# Side-chain swaps in a nanobody against a STAS domain

The starting design is a 122-residue nanobody set against a helical face of its target, a STAS domain-containing protein from Jatrophihabitans. All structures and binding outcomes here are computed predictions, not measurements.

Target sequence: MAASAPHEHRPAEAVPFVGVEVATLSADHLRASLRVTGTVLPSSAPMLTSVLRTHLASGRRYLRVDLAAASVTDPEVIQTLVAARRSVSALGGMLVFDNAGPRVVDAIRRATLYVRADQLTSAS

Starting nanobody: QVQLQESGGGLVQAGDSLRLSCTTSGSTSGLYIRGWFRQAPGEEREFGASISYDGSTDYADSVKGRFTISRDNAKNTVYLQMNSLKAEDTAVYYCAAGYSLFGGRESDYNYWGQGTQVTVSS

Predicted complex (target, then binder):
């Protein structure tokens, strides 16, 4: 019998080792490819952000993040990804998310259309 | 859902110190960047200081060396220690929070407090 409340059953008990892993698959002086594994929650999203900052601090500007092994559905986490992409673009780089789920794809598309409409005064 | 509340503003003399606090309530564990902005009468709101989740800080040149931003993630609270205050520091101070990697621009922030007045008399 499902409860009427959200299924947030004991996040502290659920899986104490269910953290987010962010692994660097490859890197050179300008680019890095990363993989995120696990369920990304608002509490673990800062770890991904910190890894991205570390690569930027090393001089990299072109970052790919593979989400095939990750679960990203929380609206706050999605806002984190959109904001990270904007931050990298402001430095003259590019952040791309590979294998992103539909919520992430929609959020990025919406953010791109909003900026384009503002700058070009065209509607999409 | 996310709400920011500043406290600690007031009237002080030039040379005095003041500590501002900004407490965040609501679902906040994913907010990476925190900042303080200020708006003097008749001026645009301007960046003061920012601090990332991992503790990295940035400051506007006008406050560097006098202001210190810090955060207590367990309390969801950000502080701005303001030393050697000058009349030019008179402004409404706003705390802000966002998901961006860096925090030097207003567009980096998603949530804003209502502001607290700091007045520095000569």
């Amino acid at each position: 019998m499902a409860a009427s409340a959200p299924h947030e059953h004991r996040p502290a008990e659920a899986v104490p080792f269910v953290g987010v892993e962010v692994a660097t698959l490859s890197a050179d002086h300008l680019r890095a490819s990363l993989r995120v594994t696990g369920t990304v929650l608002p509490s673990s999203a800062p770890m991904l952000t910190s890894v991205l900052r570390t690569h930027l601090a090393s001089g990299r500007r072109y970052l790919r993040v593979d989400l095939a092994a990750a679960s990203v559905t929380d609206p706050e986490v999605i806002q984190t990804l959109v904001a990270a992409r904007r931050s990298v673009s402001a430095l003259g780089g590019m952040l791309v998310f590979d294998n992103a789920g539909p919520r992430v794809v929609d959020a990025i598309r919406r953010a791109t259309l909003y900026v384009r409409a503002d700058q070009l005064t065209s509607a999409s | 859902q996310v709400q920011l509340q500043e406290s600690g503003g007031g009237l002080v003399q030039a040379g005095d110190s003041l500590r501002l606090s900004c407490t965040t309530s609501g679902s906040t564990s994913g907010l990476y960047i925190r900042g303080w902005f200020r708006q003097a009468p008749g001026e645009e709101r301007e960046f003061g200081a920012s601090i990332s989740y991992d503790g990295s800080t940035d400051y506007a040149d006008s406050v560097k060396g006098r202001f210190t931003i810090s955060r207590d993630n367990a309390k969801n609270t950000v502080y701005l220690q303001m030393n050697s205050l000058k009349a030019e520091d008179t402004a409404v101070y706003y705390c802000a929070a966002g998901y961006s990697l860096f925090g030097g621009r207003e567009s980096d922030y998603n949530y804003w407090g209502q502001g607290t007045q700091v007045t520095v008399s000569s």

Numbering is sequential along each chain, without an antibody numbering scheme. In the nanobody's CDR1 loop, Ser29 and Gly30 hydrogen-bond to the target's backbone at Ser43 and Pro42, while Tyr32 lies against Pro46, Thr49 and Arg53 and hydrogen-bonds to Ser50. From CDR2, Tyr53 rests on the target's Pro46. From CDR3, Tyr99, Leu101, Phe102 and Ser107 reach a stretch of the target from Glu76 to Leu91, with Leu101 also spanning across to Thr49 and Arg53.

Each trial alters the running best, initially this design, and is compared with it.

## Trial 1: Asp54Trp + Ser56Gln

Problem: In CDR2, Asp54 grazes the target's Ser50 and Arg53, and Ser56 grazes Arg53. Does Asp54Trp + Ser56Gln weaken or strengthen the predicted association?

Solution: It weakens it greatly, and the model cannot place the nanobody with confidence. A bulky tryptophan may crowd the helix while removing a negative charge near Arg53, but the two swaps cannot be judged separately.

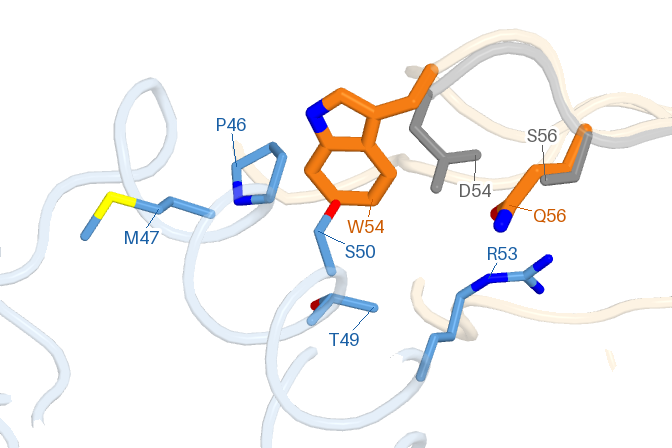
Asp54Trp + Ser56Gln, overlaid on the earlier pose near target Ser50 and Arg53, with old side chains gray, new ones orange and target residues blue. Only one of the repeated predictions is pictured each time, with dashes for its possible hydrogen bonds; a bond that most other predictions lack is treated as absent in the text.

## Trial 2: Ser100Gly

Problem: Ser100 in CDR3 only brushes the target's Ala83 and Ser87. Is Ser100Gly a predicted upgrade?

Solution: Yes, an upgrade, and it becomes the running best. Gly100 brushes the same residues, but contacts shift elsewhere. The nanobody gains hydrogen bonds from the Gly30 backbone to Glu76 and from Asp108 to Ser87, and its Arg105 settles against Ala90, while Ser29 loses its bond to Ser43. Glycine's small size and flexibility may let the loop seat differently.

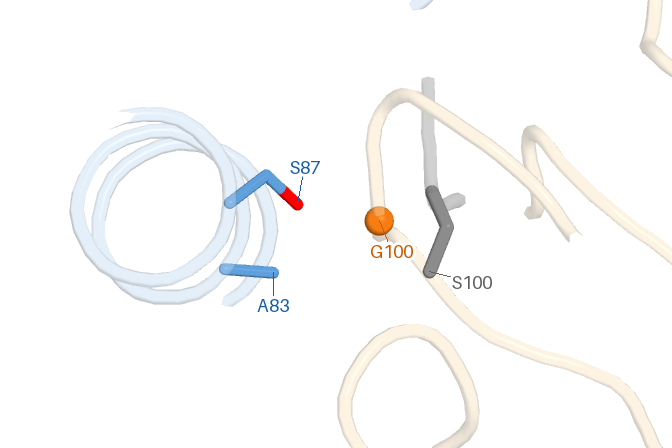
Ser100Gly beside target Ala83 and Ser87.

## Trial 3: Asp108Asn

Problem: Asp108 in CDR3 hydrogen-bonds to the target's Ser87. Identify the impact of Asp108Asn on predicted binding strength.

Solution: Predicted strength decreases, so aspartate stays. Asn108 keeps the hydrogen bond, leaving the drop unexplained by the contacts. The lost negative charge is one possible cause.

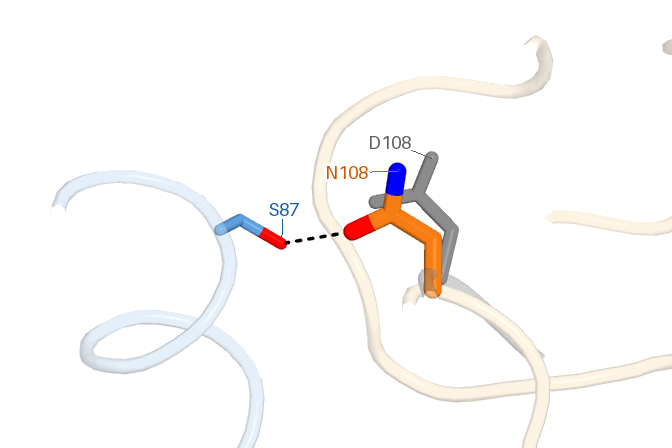
Asp108Asn beside target Ser87.

## Trial 4: Tyr99Gln

Problem: Tyr99 in CDR3 lies against the target's Glu76, Gln79 and Thr80 and hydrogen-bonds to Glu76. Does Tyr99Gln weaken or strengthen the modelled association?

Solution: It weakens it sharply, leaving no reliable pose. Glutamine can form hydrogen bonds, but it probably cannot replace a broad, rigid ring laid along the helix.

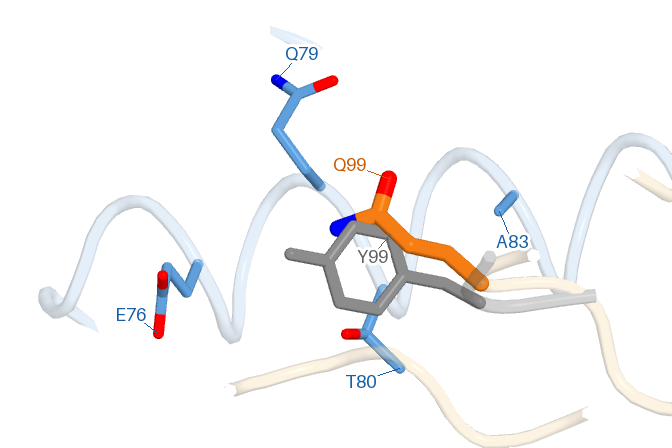
Tyr99Gln near target Glu76, Gln79 and Thr80.

## Trial 5: Tyr109Trp

Problem: Tyr109 in CDR3 has no lasting contact with the target. Is Tyr109Trp a predicted upgrade?

Solution: No, more of a sidegrade, and the running best stands. Trp109 also stays clear of the target, so its larger ring presumably has nothing to bury there. The bond from Asp108 to the target's Ser87 disappears at no evident cost.

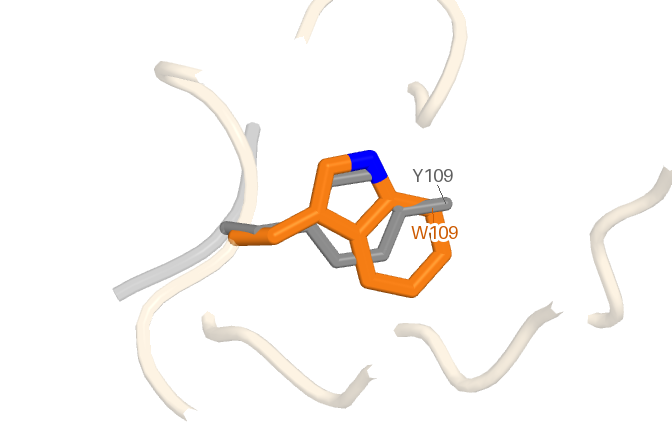
Tyr109Trp, with no target residue close enough to draw.

## Trial 6: Tyr32Pro + Leu101Phe

Problem: Tyr32 in CDR1 covers the target's Pro46, Thr49, Ser50 and Arg53, hydrogen-bonding to Ser50. Leu101 in CDR3 nestles against Thr49, Ala84 and Ser87, with a backbone hydrogen bond to Ser87. Identify the impact of Tyr32Pro + Leu101Phe on expected binding strength.

Solution: Expected strength falls steeply, and the docking becomes uncertain. Proline removes an aromatic surface and constrains the backbone, while phenylalanine may be too wide for leucine's niche. Either could be responsible.

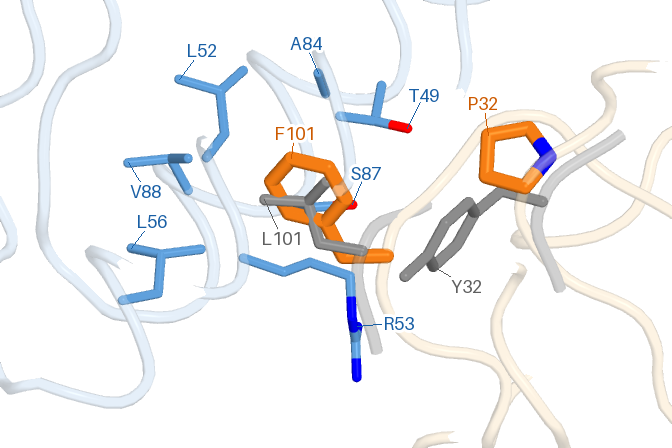
Tyr32Pro + Leu101Phe, with target Thr49, Arg53, Ala84 and Ser87.

## Trial 7: Ser29Asn + Tyr99Phe

Problem: Ser29 in CDR1 rests on the target's Ser43, and Tyr99 both packs against and hydrogen-bonds to Glu76. Does Ser29Asn + Tyr99Phe weaken or strengthen the predicted association?

Solution: It weakens it greatly. Asn29 touches Pro42 as well as Ser43, and Phe99 still lies against Glu76, Gln79 and Thr80. However, the target's Glu76 loses its hydrogen bonds to both position 99 and the Gly30 backbone. This suggests that the tyrosine hydroxyl matters, although Ser29Asn may share the blame.

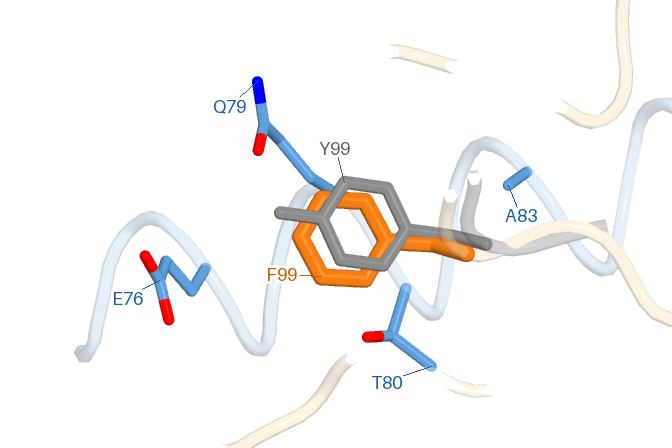
Tyr99Phe near target Glu76, Gln79 and Thr80.

## Trial 8: Ser27Asp + Tyr53Phe

Problem: Ser27 in CDR1 skims the target's Glu76, and Tyr53 in CDR2 rests on Pro46. Is Ser27Asp + Tyr53Phe a predicted upgrade?

Solution: No, a large downgrade, with no dependable placement. Asp27 could be repelled by Glu76, and Phe53 gives up a hydroxyl. The pairing hides which matters more.

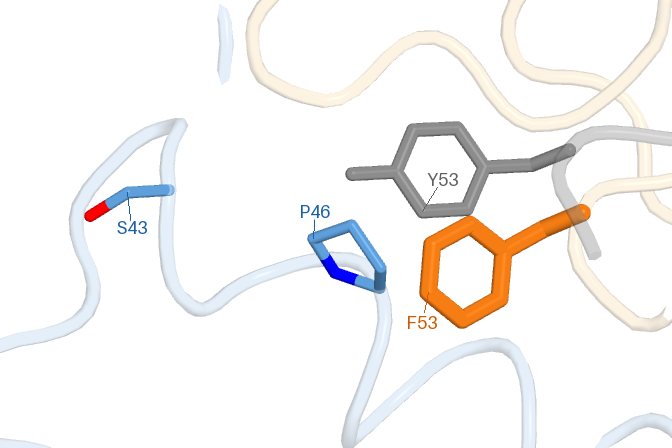
Tyr53Phe near target Ser43 and Pro46.

## Trial 9: Tyr99Ser

Problem: Tyr99 offers its ring to the target's Glu76, Gln79 and Thr80, and its hydroxyl to Glu76. Identify the impact of Tyr99Ser on computed binding strength.

Solution: Computed strength drops sharply, and no convincing complex emerges. Serine has a hydroxyl too, but is probably too short to reach Glu76 or cover the helix.

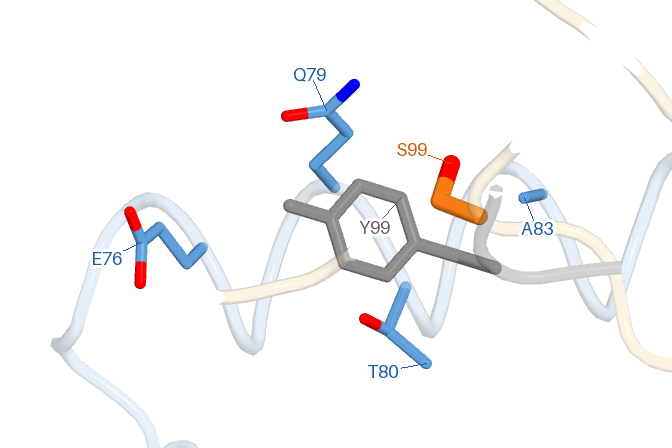
Tyr99Ser near target Glu76, Gln79 and Thr80.

## Trial 10: Leu101Lys

Problem: Leu101 sits among the target's Thr49, Ala84 and Ser87. Does Leu101Lys weaken or strengthen the modelled association?

Solution: It weakens it severely, and the model finds no trustworthy pose. Lysine would bring a positive charge into a largely nonpolar niche beside the target's Arg53, where burying it is likely to be costly.

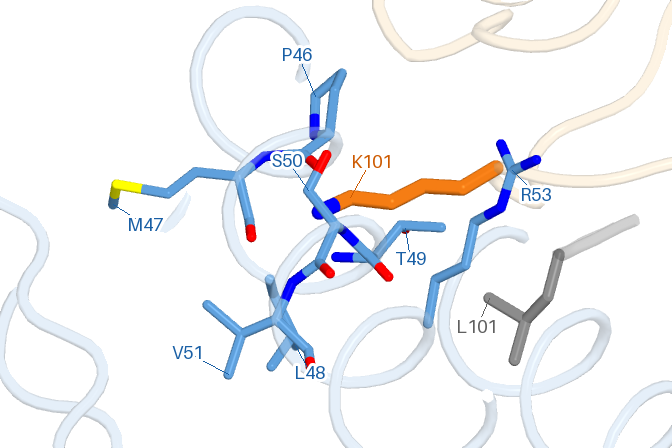
Leu101Lys, overlaid on the earlier pose near target Thr49, Ser50 and Arg53.

## Trial 11: Tyr99Phe + Leu101Gly

Problem: Tyr99 bonds to the target's Glu76, while Leu101 fills the space by Thr49, Ala84 and Ser87. Is Tyr99Phe + Leu101Gly a predicted upgrade?

Solution: No, a major downgrade, and the pose is again uncertain. One swap removes a hydrogen-bond donor and the other would leave a cavity. Both are plausible costs, and neither is isolated here.

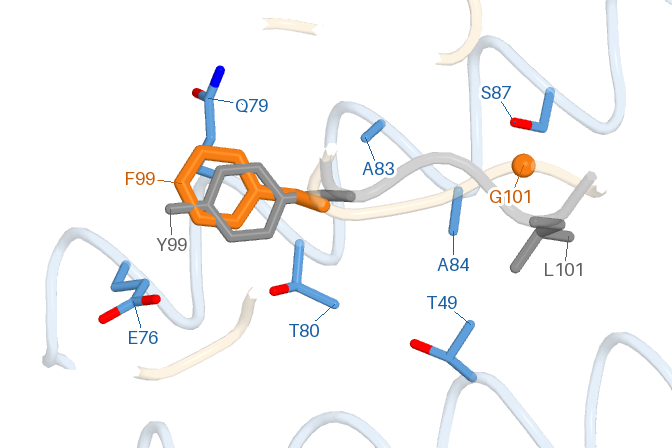
Tyr99Phe + Leu101Gly, overlaid on the earlier pose near target Thr49, Glu76, Thr80, Ala84 and Ser87.

## Trial 12: Ser56Arg

Problem: Ser56 in CDR2 makes only glancing contact with the target's Arg53. Identify the impact of Ser56Arg on predicted binding strength.

Solution: Predicted strength increases, and this becomes the running best. Arg56 lies against the target's Arg53 and hydrogen-bonds to Thr54, while the nanobody's Asp54 gains a bond to Ser50. Two positive charges now sit close together, but arginines can stack, and the added contacts appear to outweigh the repulsion.

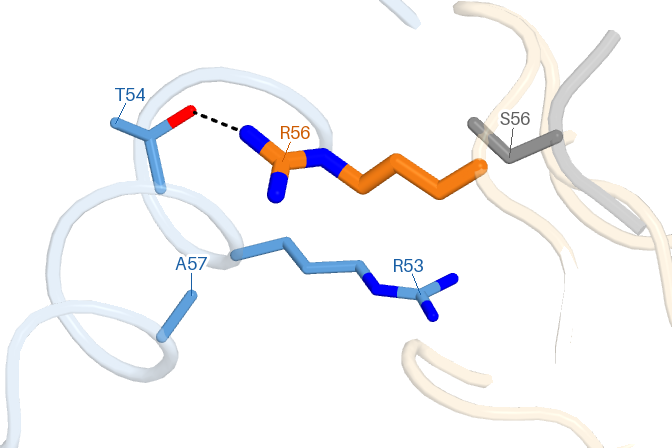
Ser56Arg beside target Arg53 and Thr54.

## Trial 13: Tyr99Arg + Asp108Tyr

Problem: Tyr99 hydrogen-bonds to the target's Glu76, and Asp108 to its Ser87. Does Tyr99Arg + Asp108Tyr weaken or strengthen the expected association?

Solution: It weakens it greatly, with no credible pose. Arginine could in principle pair with Glu76, but it lacks tyrosine's ring, and position 108 trades its charge for bulk. Both positions have already proved sensitive to single swaps, so either may be at fault.

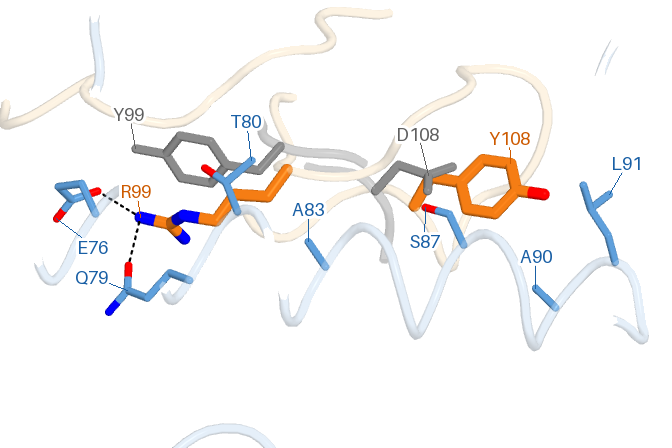
Tyr99Arg + Asp108Tyr near target Glu76, Gln79, Thr80 and Ser87.

## Trial 14: Gly30Glu

Problem: Gly30 in CDR1 lightly touches the target's Pro42, Pro46, Glu76 and Thr80. Is Gly30Glu a predicted upgrade?

Solution: No, a steep downgrade, and the nanobody has no settled placement. There may be little room for a side chain here, and glutamate would also bring a like charge toward Glu76.

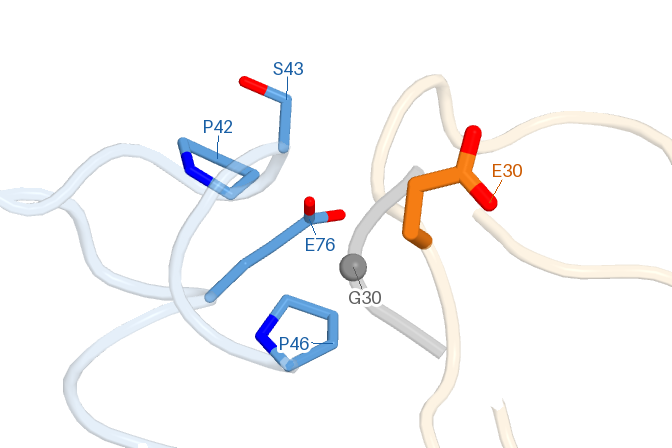
Gly30Glu near target Pro42, Pro46 and Glu76.

## Trial 15: Leu101Ile + Arg105Ser

Problem: In CDR3, Leu101 contacts the target's Thr49, Ala84 and Ser87, with backbone hydrogen bonds to Arg53 and Ser87. Arg105 leans on Ala90. Identify the impact of Leu101Ile + Arg105Ser on modelled binding strength.

Solution: Modelled strength increases, and both swaps are carried forward. Ile101 keeps leucine's contacts and also packs against the target's Arg53 and Leu56, while Ser105 makes no lasting contact. Isoleucine's different branching may fit the niche better, but the gain belongs to the pair.

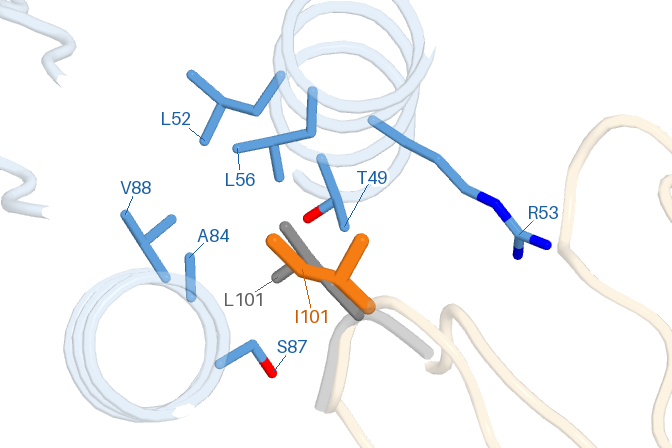
Leu101Ile among target Thr49, Arg53, Leu56, Ala84 and Ser87.

## The final design

The best design overall carries Ser56Arg + Ser100Gly + Leu101Ile + Arg105Ser. It is predicted to bind far better than the start, with a confidently modelled interface.

Final nanobody: QVQLQESGGGLVQAGDSLRLSCTTSGSTSGLYIRGWFRQAPGEEREFGASISYDGRTDYADSVKGRFTISRDNAKNTVYLQMNSLKAEDTAVYYCAAGYGIFGGSESDYNYWGQGTQVTVSS

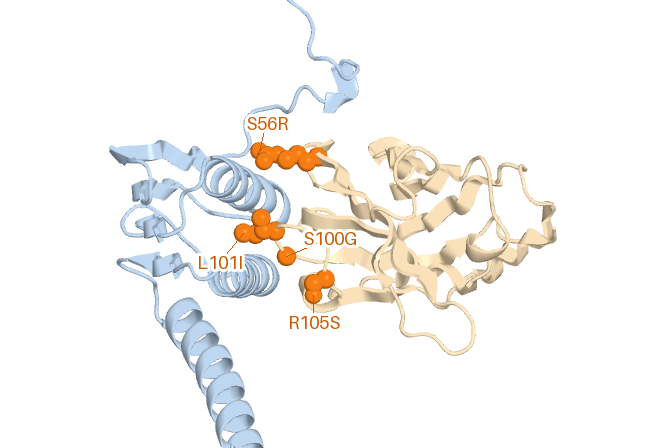
The final complex, with the target pale blue, the nanobody pale orange and the changed side chains as orange spheres.

## What this target wants

The predictions favor a CDR3 that engages both helical stretches of the site. Position 99 suits tyrosine, apparently for both its ring against the target's Gln79 and Thr80 and its hydroxyl toward Glu76. Position 100 does better with glycine than serine. Position 101 suits a branched aliphatic side chain between the target's Thr49 and Ala84, and beside it Phe102 covers Arg53, Leu56 and Leu91. Aspartate is preferred to asparagine at 108.

In the other loops, the final model keeps the rings of Tyr32 and Tyr53 on the target's Pro46. The nanobody's Arg56 reaches Thr54, its Asp54 bonds to Ser50, and its Asp58 forms a salt bridge with Arg53.

The predictions disfavor replacing Tyr99, putting lysine at 101 or putting glutamate at 30. Paired swaps add weaker warnings against bulk at 54, proline at 32, acid at 27, and phenylalanine or glycine at 101. Enlarging the ring at 109, away from the target, brings no predicted gain.